Designing a nanobody against a bacterial DUF4280 protein

A glutamate stands out among the prolines and aliphatic side chains of this site, with serine, histidine and threonine from the nanobody hydrogen-bonded to it. It lies in a loop of our target, a bacterial DUF4280 domain-containing protein. Every structure and every effect on binding described here is predicted by computation, not measured.

Target sequence: MSLAVVGETSVLQCSFGATPSPLIVLPDRTVMAESMLMGNILDFIPIANIEPFGMCRSKQNPAVRAAMAASGGAVQTAPCVPATVTPWISGALTVMVMGAPAIDQTAMLMCTWAGIIRIVEPGEFTVMVP

Starting nanobody: QVQLVESGGGMVQPGGSLRLSCAASGFTGDDYSTHWVRRAPGKGPEWVSAINSSGDSTYYADSVKGRFTISRDNAKNTLYLQMNSLKPEDTALYYCAKTVLYYGPGYIARVYWGQGTQVTVSS

Here is the predicted structure of the unmutated complex.
């Protein structure tokens, strides 16, 4: 059992990102926790759901490698453009939101550049999912 | 009180243009990004476009790329969507959404939504 993750107030962090960012849940659903829309594993679309995490420091990111090459190693970061191409991996496999499993606090999302995106704040604290 | 107020919607013929505005007021946190999202009759929401706080990164859905331009005027706290070459399938209620991040004892995020402005493209 863990807390449900909601749009409006949740906070995400990428293991290679300089800053946290919010999860955007589009208002295509009615399933809520504390009057805020619950996320599901399909809420992983770059920019539409997953905001940039400031500057990225992953050496697997081609933009970071390009910045390093152009600066002779002086610059080792580049702006994040989330490379999230697969759904969230969630612990809440049996609770459905719009036909897909809900995102819970233990969920993680993989970025192609080896970043792991995790839930720092689920955005609510009263609704548990198994 | 925080507010997002959209305006500039209306009726237009196919091939026409409209400019939507979203005026923001009452925000105290750090501006992160602003988005346009639309909802066509009988359909779910569709993300349209986004711009970061400085205005130097812009993003578009494939369905509007080349026809729509997002911009912002930070002096006026206003977001714009210039819509050109409008098609009947662009008919929708257009919402702006603003993401804000607050720093305190922990991180606090908010996504705020406006009430929308109607765009109708028909002959």
């Amino acid at each position: 059992m863990s807390l449900a993750v909601v749009g409006e107030t949740s906070v995400l962090q990428c293991s290679f990102g300089a800053t946290p960012s919010p999860l955007i849940v589009l208002p295509d659903r009615t399933v809520m926790a504390e009057s805020m829309l619950m996320g599901n594993i399909l809420d992983f679309i770059p920019i539409a759901n997953i905001e940039p995490f400031g500057m990225c420091r992953s050496k697997q990111n081609p933009a970071v490698r390009a910045a390093m090459a152009a600066s002779g190693g002086a610059v080792q970061t580049a702006p994040c453009v989330p490379a999230t191409v697969t759904p969230w991996i969630s612990g809440a496999l049996t609770v459905m939101v719009m036909g897909a499993p809900a995102i819970d606090q233990t969920a993680m999302l993989m970025c192609t550049w080896a970043g792991i995106i995790r839930i720092v704040e689920p955005g609510e604290f009263t609704v548990m999912v198994p | 009180q925080v507010q997002l107020v959209e305006s500039g919607g209306g009726m237009v013929q196919p091939g026409g243009s409209l400019r939507l505005s979203c005026a923001a007021s009452g925000f105290t946190g750090d501006d992160y990004s602003t988005h346009w999202v639309r909802r066509a009759p009988g359909k779910g929401p569709e993300w349209v476009s986004a711009i970061n706080s400085s205005g130097d990164s812009t993003y578009y859905a494939d369905s509007v790329k080349g026809r729509f331009t997002i911009s912002r005027d930070n002096a006026k706290n206003t977001l714009y969507l210039q819509m050109n070459s409008l098609k009947p399938e662009d008919t929708a209620l257009y919402y702006c959404a603003k993401t804000v991040l607050y720093y305190g004892p922990g991180y606090i995020a908010r996504v705020y939504w406006g009430q929308g402005t109607q765009v109708t493209v028909s002959s």

Numbering runs sequentially along each chain, without an antibody scheme. Each variant is made from the baseline, the best design so far, and compared with it.

1. In the binder's CDR3, Thr99 rests against target Pro22 and Ile24 and hydrogen-bonds to Glu51. What happens if we change threonine 99 to tryptophan? Prediction: The variant ranks far lower. It cannot be placed reliably on the target, probably because the indole is too large for this space and lacks threonine's hydroxyl.

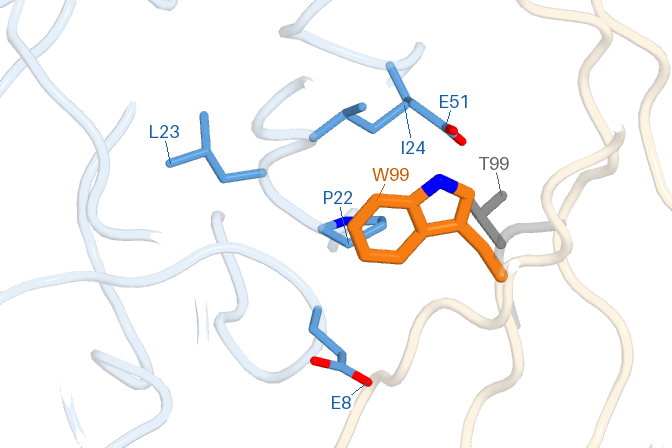
Threonine 99 to tryptophan, with the old side chain gray, the new one orange, and target residues including Pro22, Ile24 and Glu51 blue. In every panel, a dashed line is a polar contact in that particular model; the description keeps to bonds found in a majority of the models.

2. Ser33 in CDR1 also hydrogen-bonds to target Glu51. What follows from changing serine 33 to glycine? Prediction: The modelled interaction gets much weaker, and no dependable arrangement emerges. Glycine cannot crowd anything, so the likely cost is the missing hydroxyl, perhaps along with a looser loop.

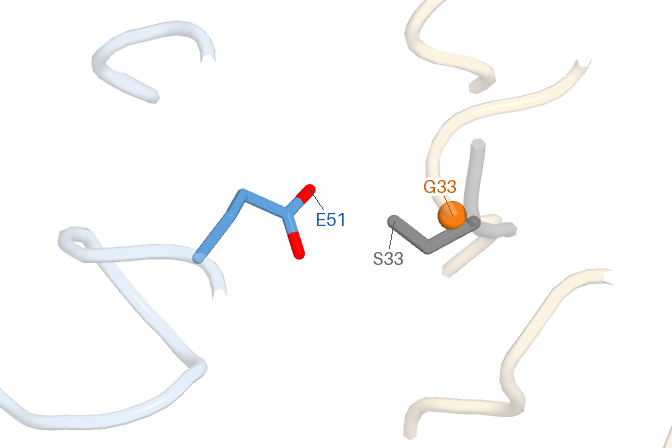
Serine 33 to glycine beside target Glu51, with the variant laid onto the baseline's pose.

3. Val111 in CDR3 lies against target Glu8, and their backbones share a hydrogen bond. How does valine 111 to histidine fare? Prediction: It is far inferior by the score, with its placement uncertain. A larger, more polar side chain may keep the backbones from meeting.

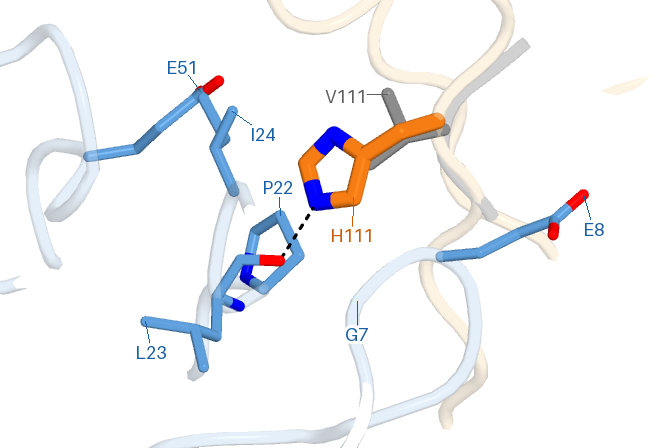
Valine 111 to histidine, near target Glu8, Pro22, Ile24 and Glu51.

4. At that same contact with target Glu8, what about valine 111 to tyrosine? Prediction: This variant is predicted to bind much more weakly, and gives no trustworthy complex. Since chemically different rings fare alike, limited room is a plausible explanation.

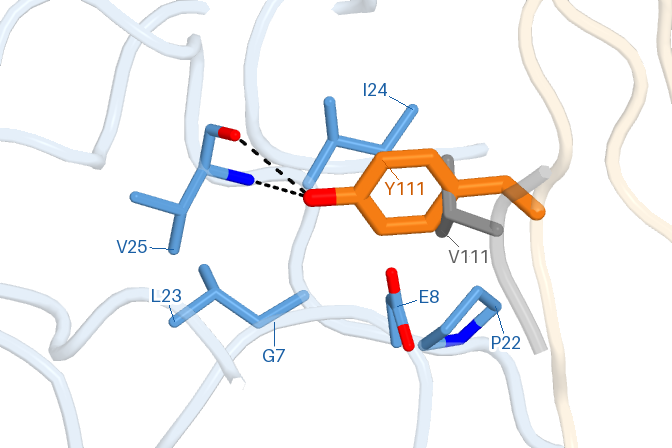
Valine 111 to tyrosine, near target Glu8, Pro22, Ile24 and Val25.

5. Tyr59 in CDR2 leans on target Ile47. What should we expect of tyrosine 59 to asparagine? Prediction: It ranks much lower, and the starting design remains the baseline. The new contacts cannot be read with confidence, but a short polar amide is presumably a poor cover for isoleucine.

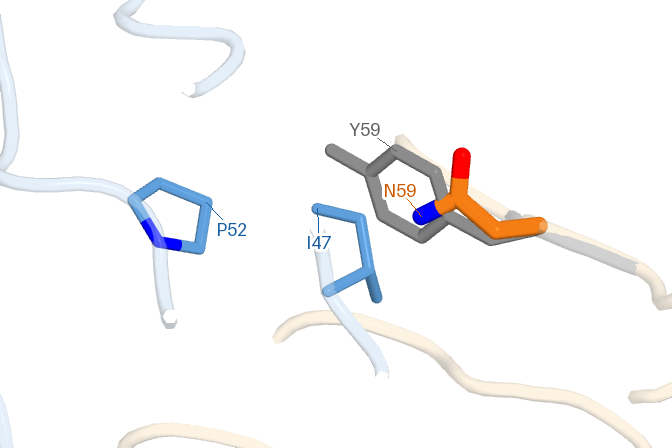
Tyrosine 59 to asparagine, overlaid on the baseline's pose, with target Ile47 and Pro52.

6. Tyr32 in CDR1 touches target Ser21, Pro22 and Glu51 and hydrogen-bonds to the backbone of Pro52. Where does tyrosine 32 to isoleucine rank? Prediction: Far higher, and it becomes the baseline. Ile32 keeps only the Ser21 contact. Elsewhere, binder Thr99 now presses against Glu51 and binder Val111 against Pro22, while binder Tyr107 leaves target Val11 and binder Arg110 loses its backbone hydrogen bond to Glu8. The smaller side chain may let its neighbours settle more closely, so a residue's own contacts can be a poor guide to its worth.

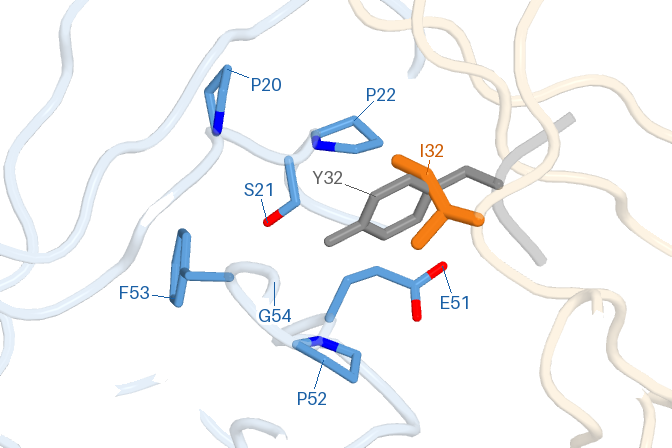
Tyrosine 32 to isoleucine, with target Ser21, Pro22, Glu51 and Pro52.

7. Neither Tyr103 nor Pro105 in CDR3 touches the target consistently. What comes of tyrosine 103 to serine together with proline 105 to glycine? Prediction: The modelled interaction gets stronger, and both substitutions are carried forward. The new residues make no lasting contact either, so contacts do not explain the gain. Loop shape may matter, but neither substitution can be credited alone.

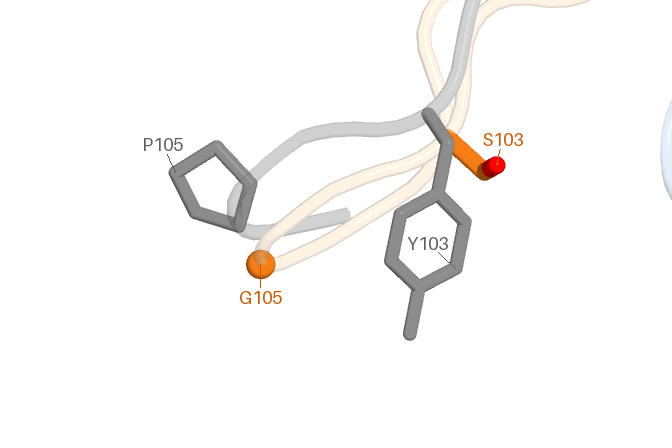
Tyrosine 103 to serine and proline 105 to glycine, with no target residue near enough to draw.

8. In this baseline, Ala109 of CDR3 sits against target Ser21 and Pro22. What does alanine 109 to isoleucine do? Prediction: The variant is far inferior by the score. Ile109 keeps those partners and adds target Val11 and Pro20. However, binder Ile32 loses Ser21 and Glu51, both of which it touches in the baseline, and binder Thr99 loses Ile24. The extra bulk seems to prop the surrounding interface apart.

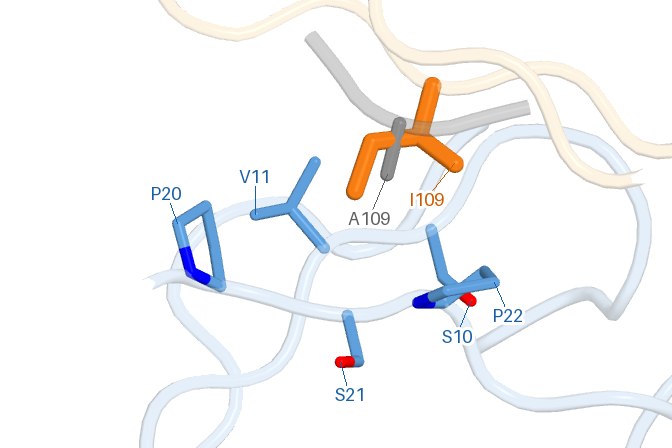
Alanine 109 to isoleucine, with target Val11, Pro20, Ser21 and Pro22.

9. Further along CDR3, Arg110 touches target Thr9, while Val111 meets target Glu8 and Pro22 and retains its backbone hydrogen bond. What if we combine arginine 110 to tryptophan with valine 111 to leucine? Prediction: Binding is expected to be much weaker. Trp110 stays on Thr9 and gains a backbone hydrogen bond to Glu8, and Leu111 holds Glu8 but loses Pro22. Binder Ile32 picks up Pro22, while binder Ala109 leaves Ser21. Leucine may fit poorly, as other larger residues at 111 seem to, though either substitution could be responsible.

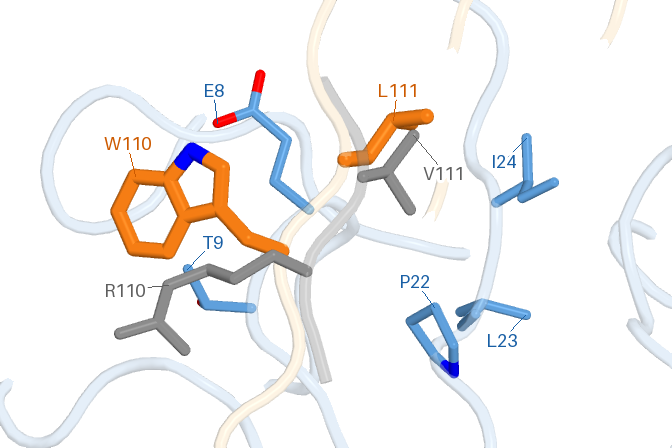
Arginine 110 to tryptophan and valine 111 to leucine, with target Glu8, Thr9 and Pro22.

10. Binder Tyr59 covers target Ile47, and Tyr107 in CDR3 lies on target Pro20. How does the design respond to tyrosine 59 to alanine plus tyrosine 107 to aspartate? Prediction: It ranks far lower, with no well-defined position on the target. Taking aromatic rings away from nonpolar partners is the likely cause, but we cannot divide the effect between the sites.

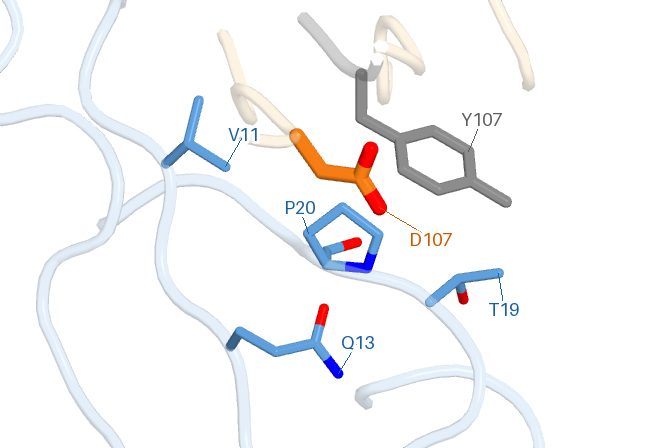
Tyrosine 107 to aspartate, superimposed on the baseline's pose, with target Val11, Gln13, Thr19 and Pro20.

11. His35 in CDR1 touches target Ile24 and Ile47 and hydrogen-bonds to Glu51, while binder Val111 adjoins Glu8 and Pro22. What is the effect of histidine 35 to aspartate with valine 111 to lysine? Prediction: The modelled interaction gets far weaker, and its geometry is unresolved. Aspartate could repel Glu51, and lysine could be too long for valine's place. This variant cannot distinguish the two.

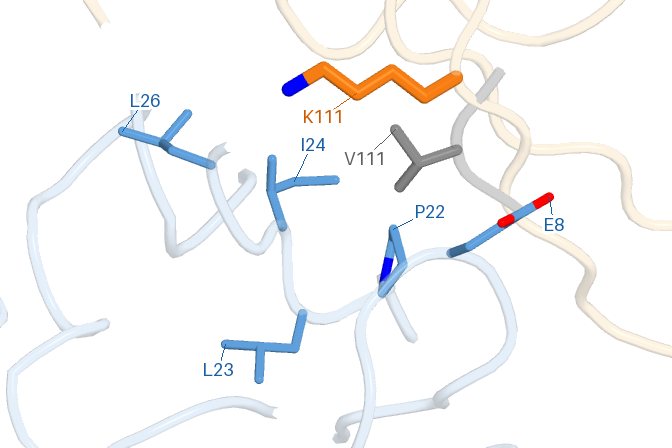
Valine 111 to lysine, with target Glu8, Pro22, Ile24 and Leu26.

12. Asp30 in CDR1 has no regular partner on the target. What results from aspartate 30 to serine? Prediction: The variant is predicted to bind more tightly and becomes the baseline. Ser30 finds no stable partner either, and binder Ala109 loses target Ser21, so the contacts leave the gain unexplained. Removing a negative charge might suit a site with acidic residues.

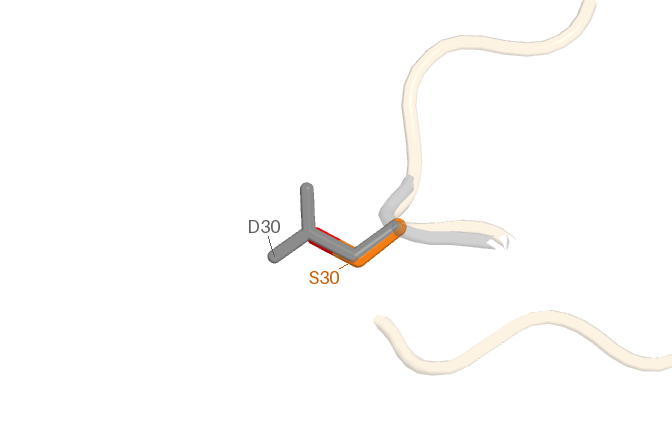
Aspartate 30 to serine, with no target residue close enough to show.

13. Binder Tyr107 still rests on target Pro20. How does tyrosine 107 to arginine compare? Prediction: It is inferior by the score. Arg107 touches target Val120 instead of Pro20. Aromatic rings generally sit well against proline, and a flexible, charged chain reaching elsewhere probably offers less.

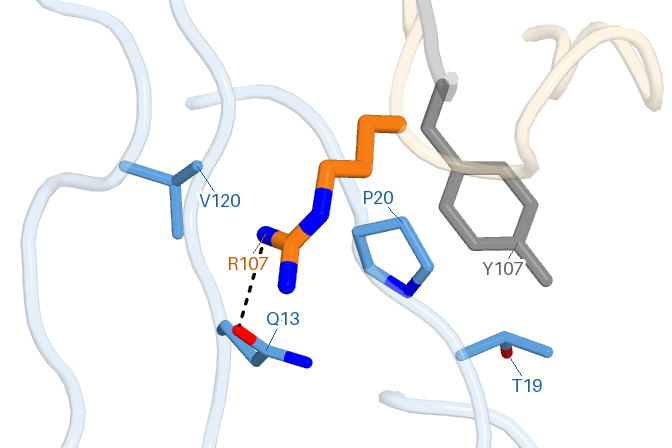
Tyrosine 107 to arginine, with target Gln13, Thr19, Pro20 and Val120.

14. Ala50 in CDR2 only grazes target Ile47. Which way does alanine 50 to valine move the design? Prediction: The modelled interaction becomes much weaker. Val50 makes fuller contact with Ile47, but binder Ile32 comes away from Glu51. As at position 109, enlarging an alanine appears to disturb the fit elsewhere.

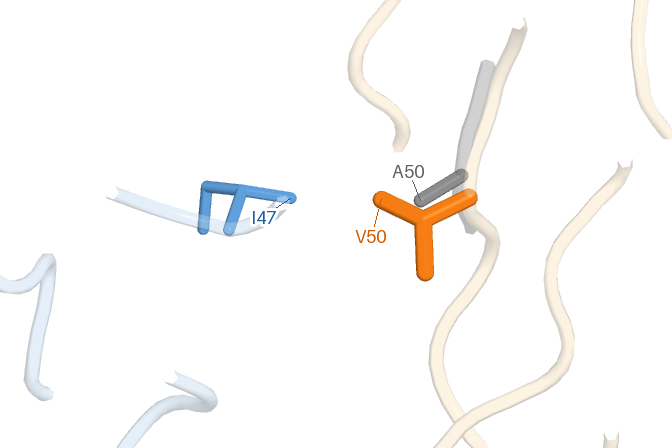
Alanine 50 to valine beside target Ile47.

15. Target Ile47 is also the partner of binder Tyr59. What happens with tyrosine 59 to leucine? Prediction: The variant ranks far lower. Leucine still touches Ile47, so no lost contact accounts for the drop. Taken with the asparagine result, this suggests that tyrosine's broad, flat shape matters beyond its hydrophobicity.

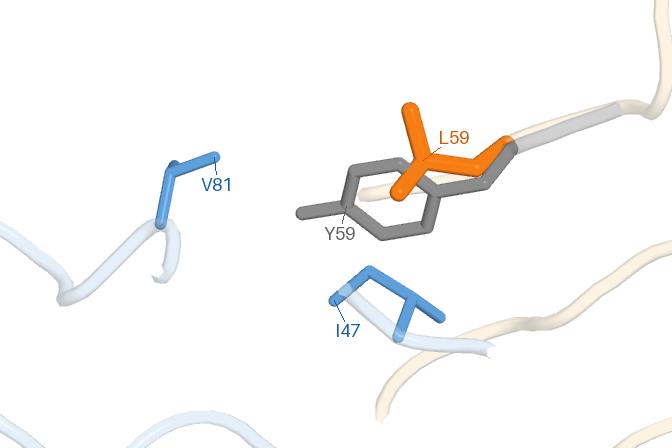
Tyrosine 59 to leucine, with target Ile47 and Val81.

The best design overall is variant 12, which ranks far higher than the start and has a confidently predicted interface. It carries aspartate 30 to serine, tyrosine 32 to isoleucine, tyrosine 103 to serine and proline 105 to glycine.

Final nanobody: QVQLVESGGGMVQPGGSLRLSCAASGFTGSDISTHWVRRAPGKGPEWVSAINSSGDSTYYADSVKGRFTISRDNAKNTLYLQMNSLKPEDTALYYCAKTVLYSGGGYIARVYWGQGTQVTVSS

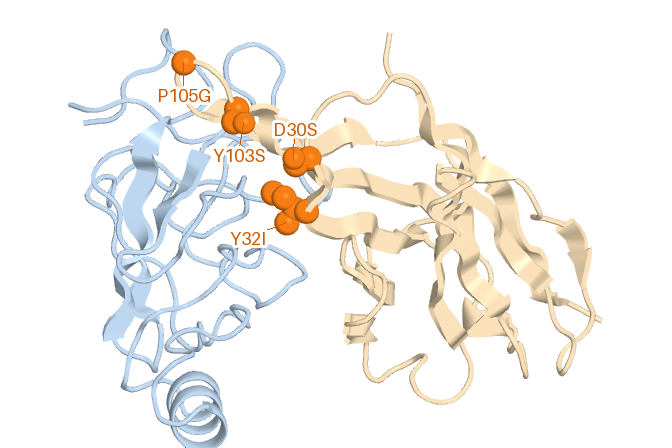
The whole final complex, with the target pale blue, the binder pale orange, and side chains that differ from the start as orange spheres.

What, then, does this target want from a binder? The predictions favor hydrogen-bond donors around target Glu51, supplied by Ser33, His35 and Thr99, with isoleucine preferred to tyrosine at neighbouring position 32. They favor aromatic rings at binder positions 59 and 107, facing Ile47 and Pro20, and a compact valine at 111, where the backbone pairs with Glu8.

The modelled interface also includes binder Leu101 on target Pro20, binder Arg110 on Thr9, and framework Trp47 on Ile47 and Ala48. Framework Val37, Arg39, Pro45 and Trp113 meet the target stretch from Leu26 to Asp28. None of these is varied on its own, so their preferences remain open. Away from the contacts, the predictions favor Ser30 and the pair Ser103 and Gly105 in the binder.

They argue against added bulk at binder positions 50, 99, 109 and 111, against removing the hydroxyl at 33 or the rings at 59 and 107, and, less certainly, against an acid at 35. A new contact appears to be worth little here if making it unsettles those around it.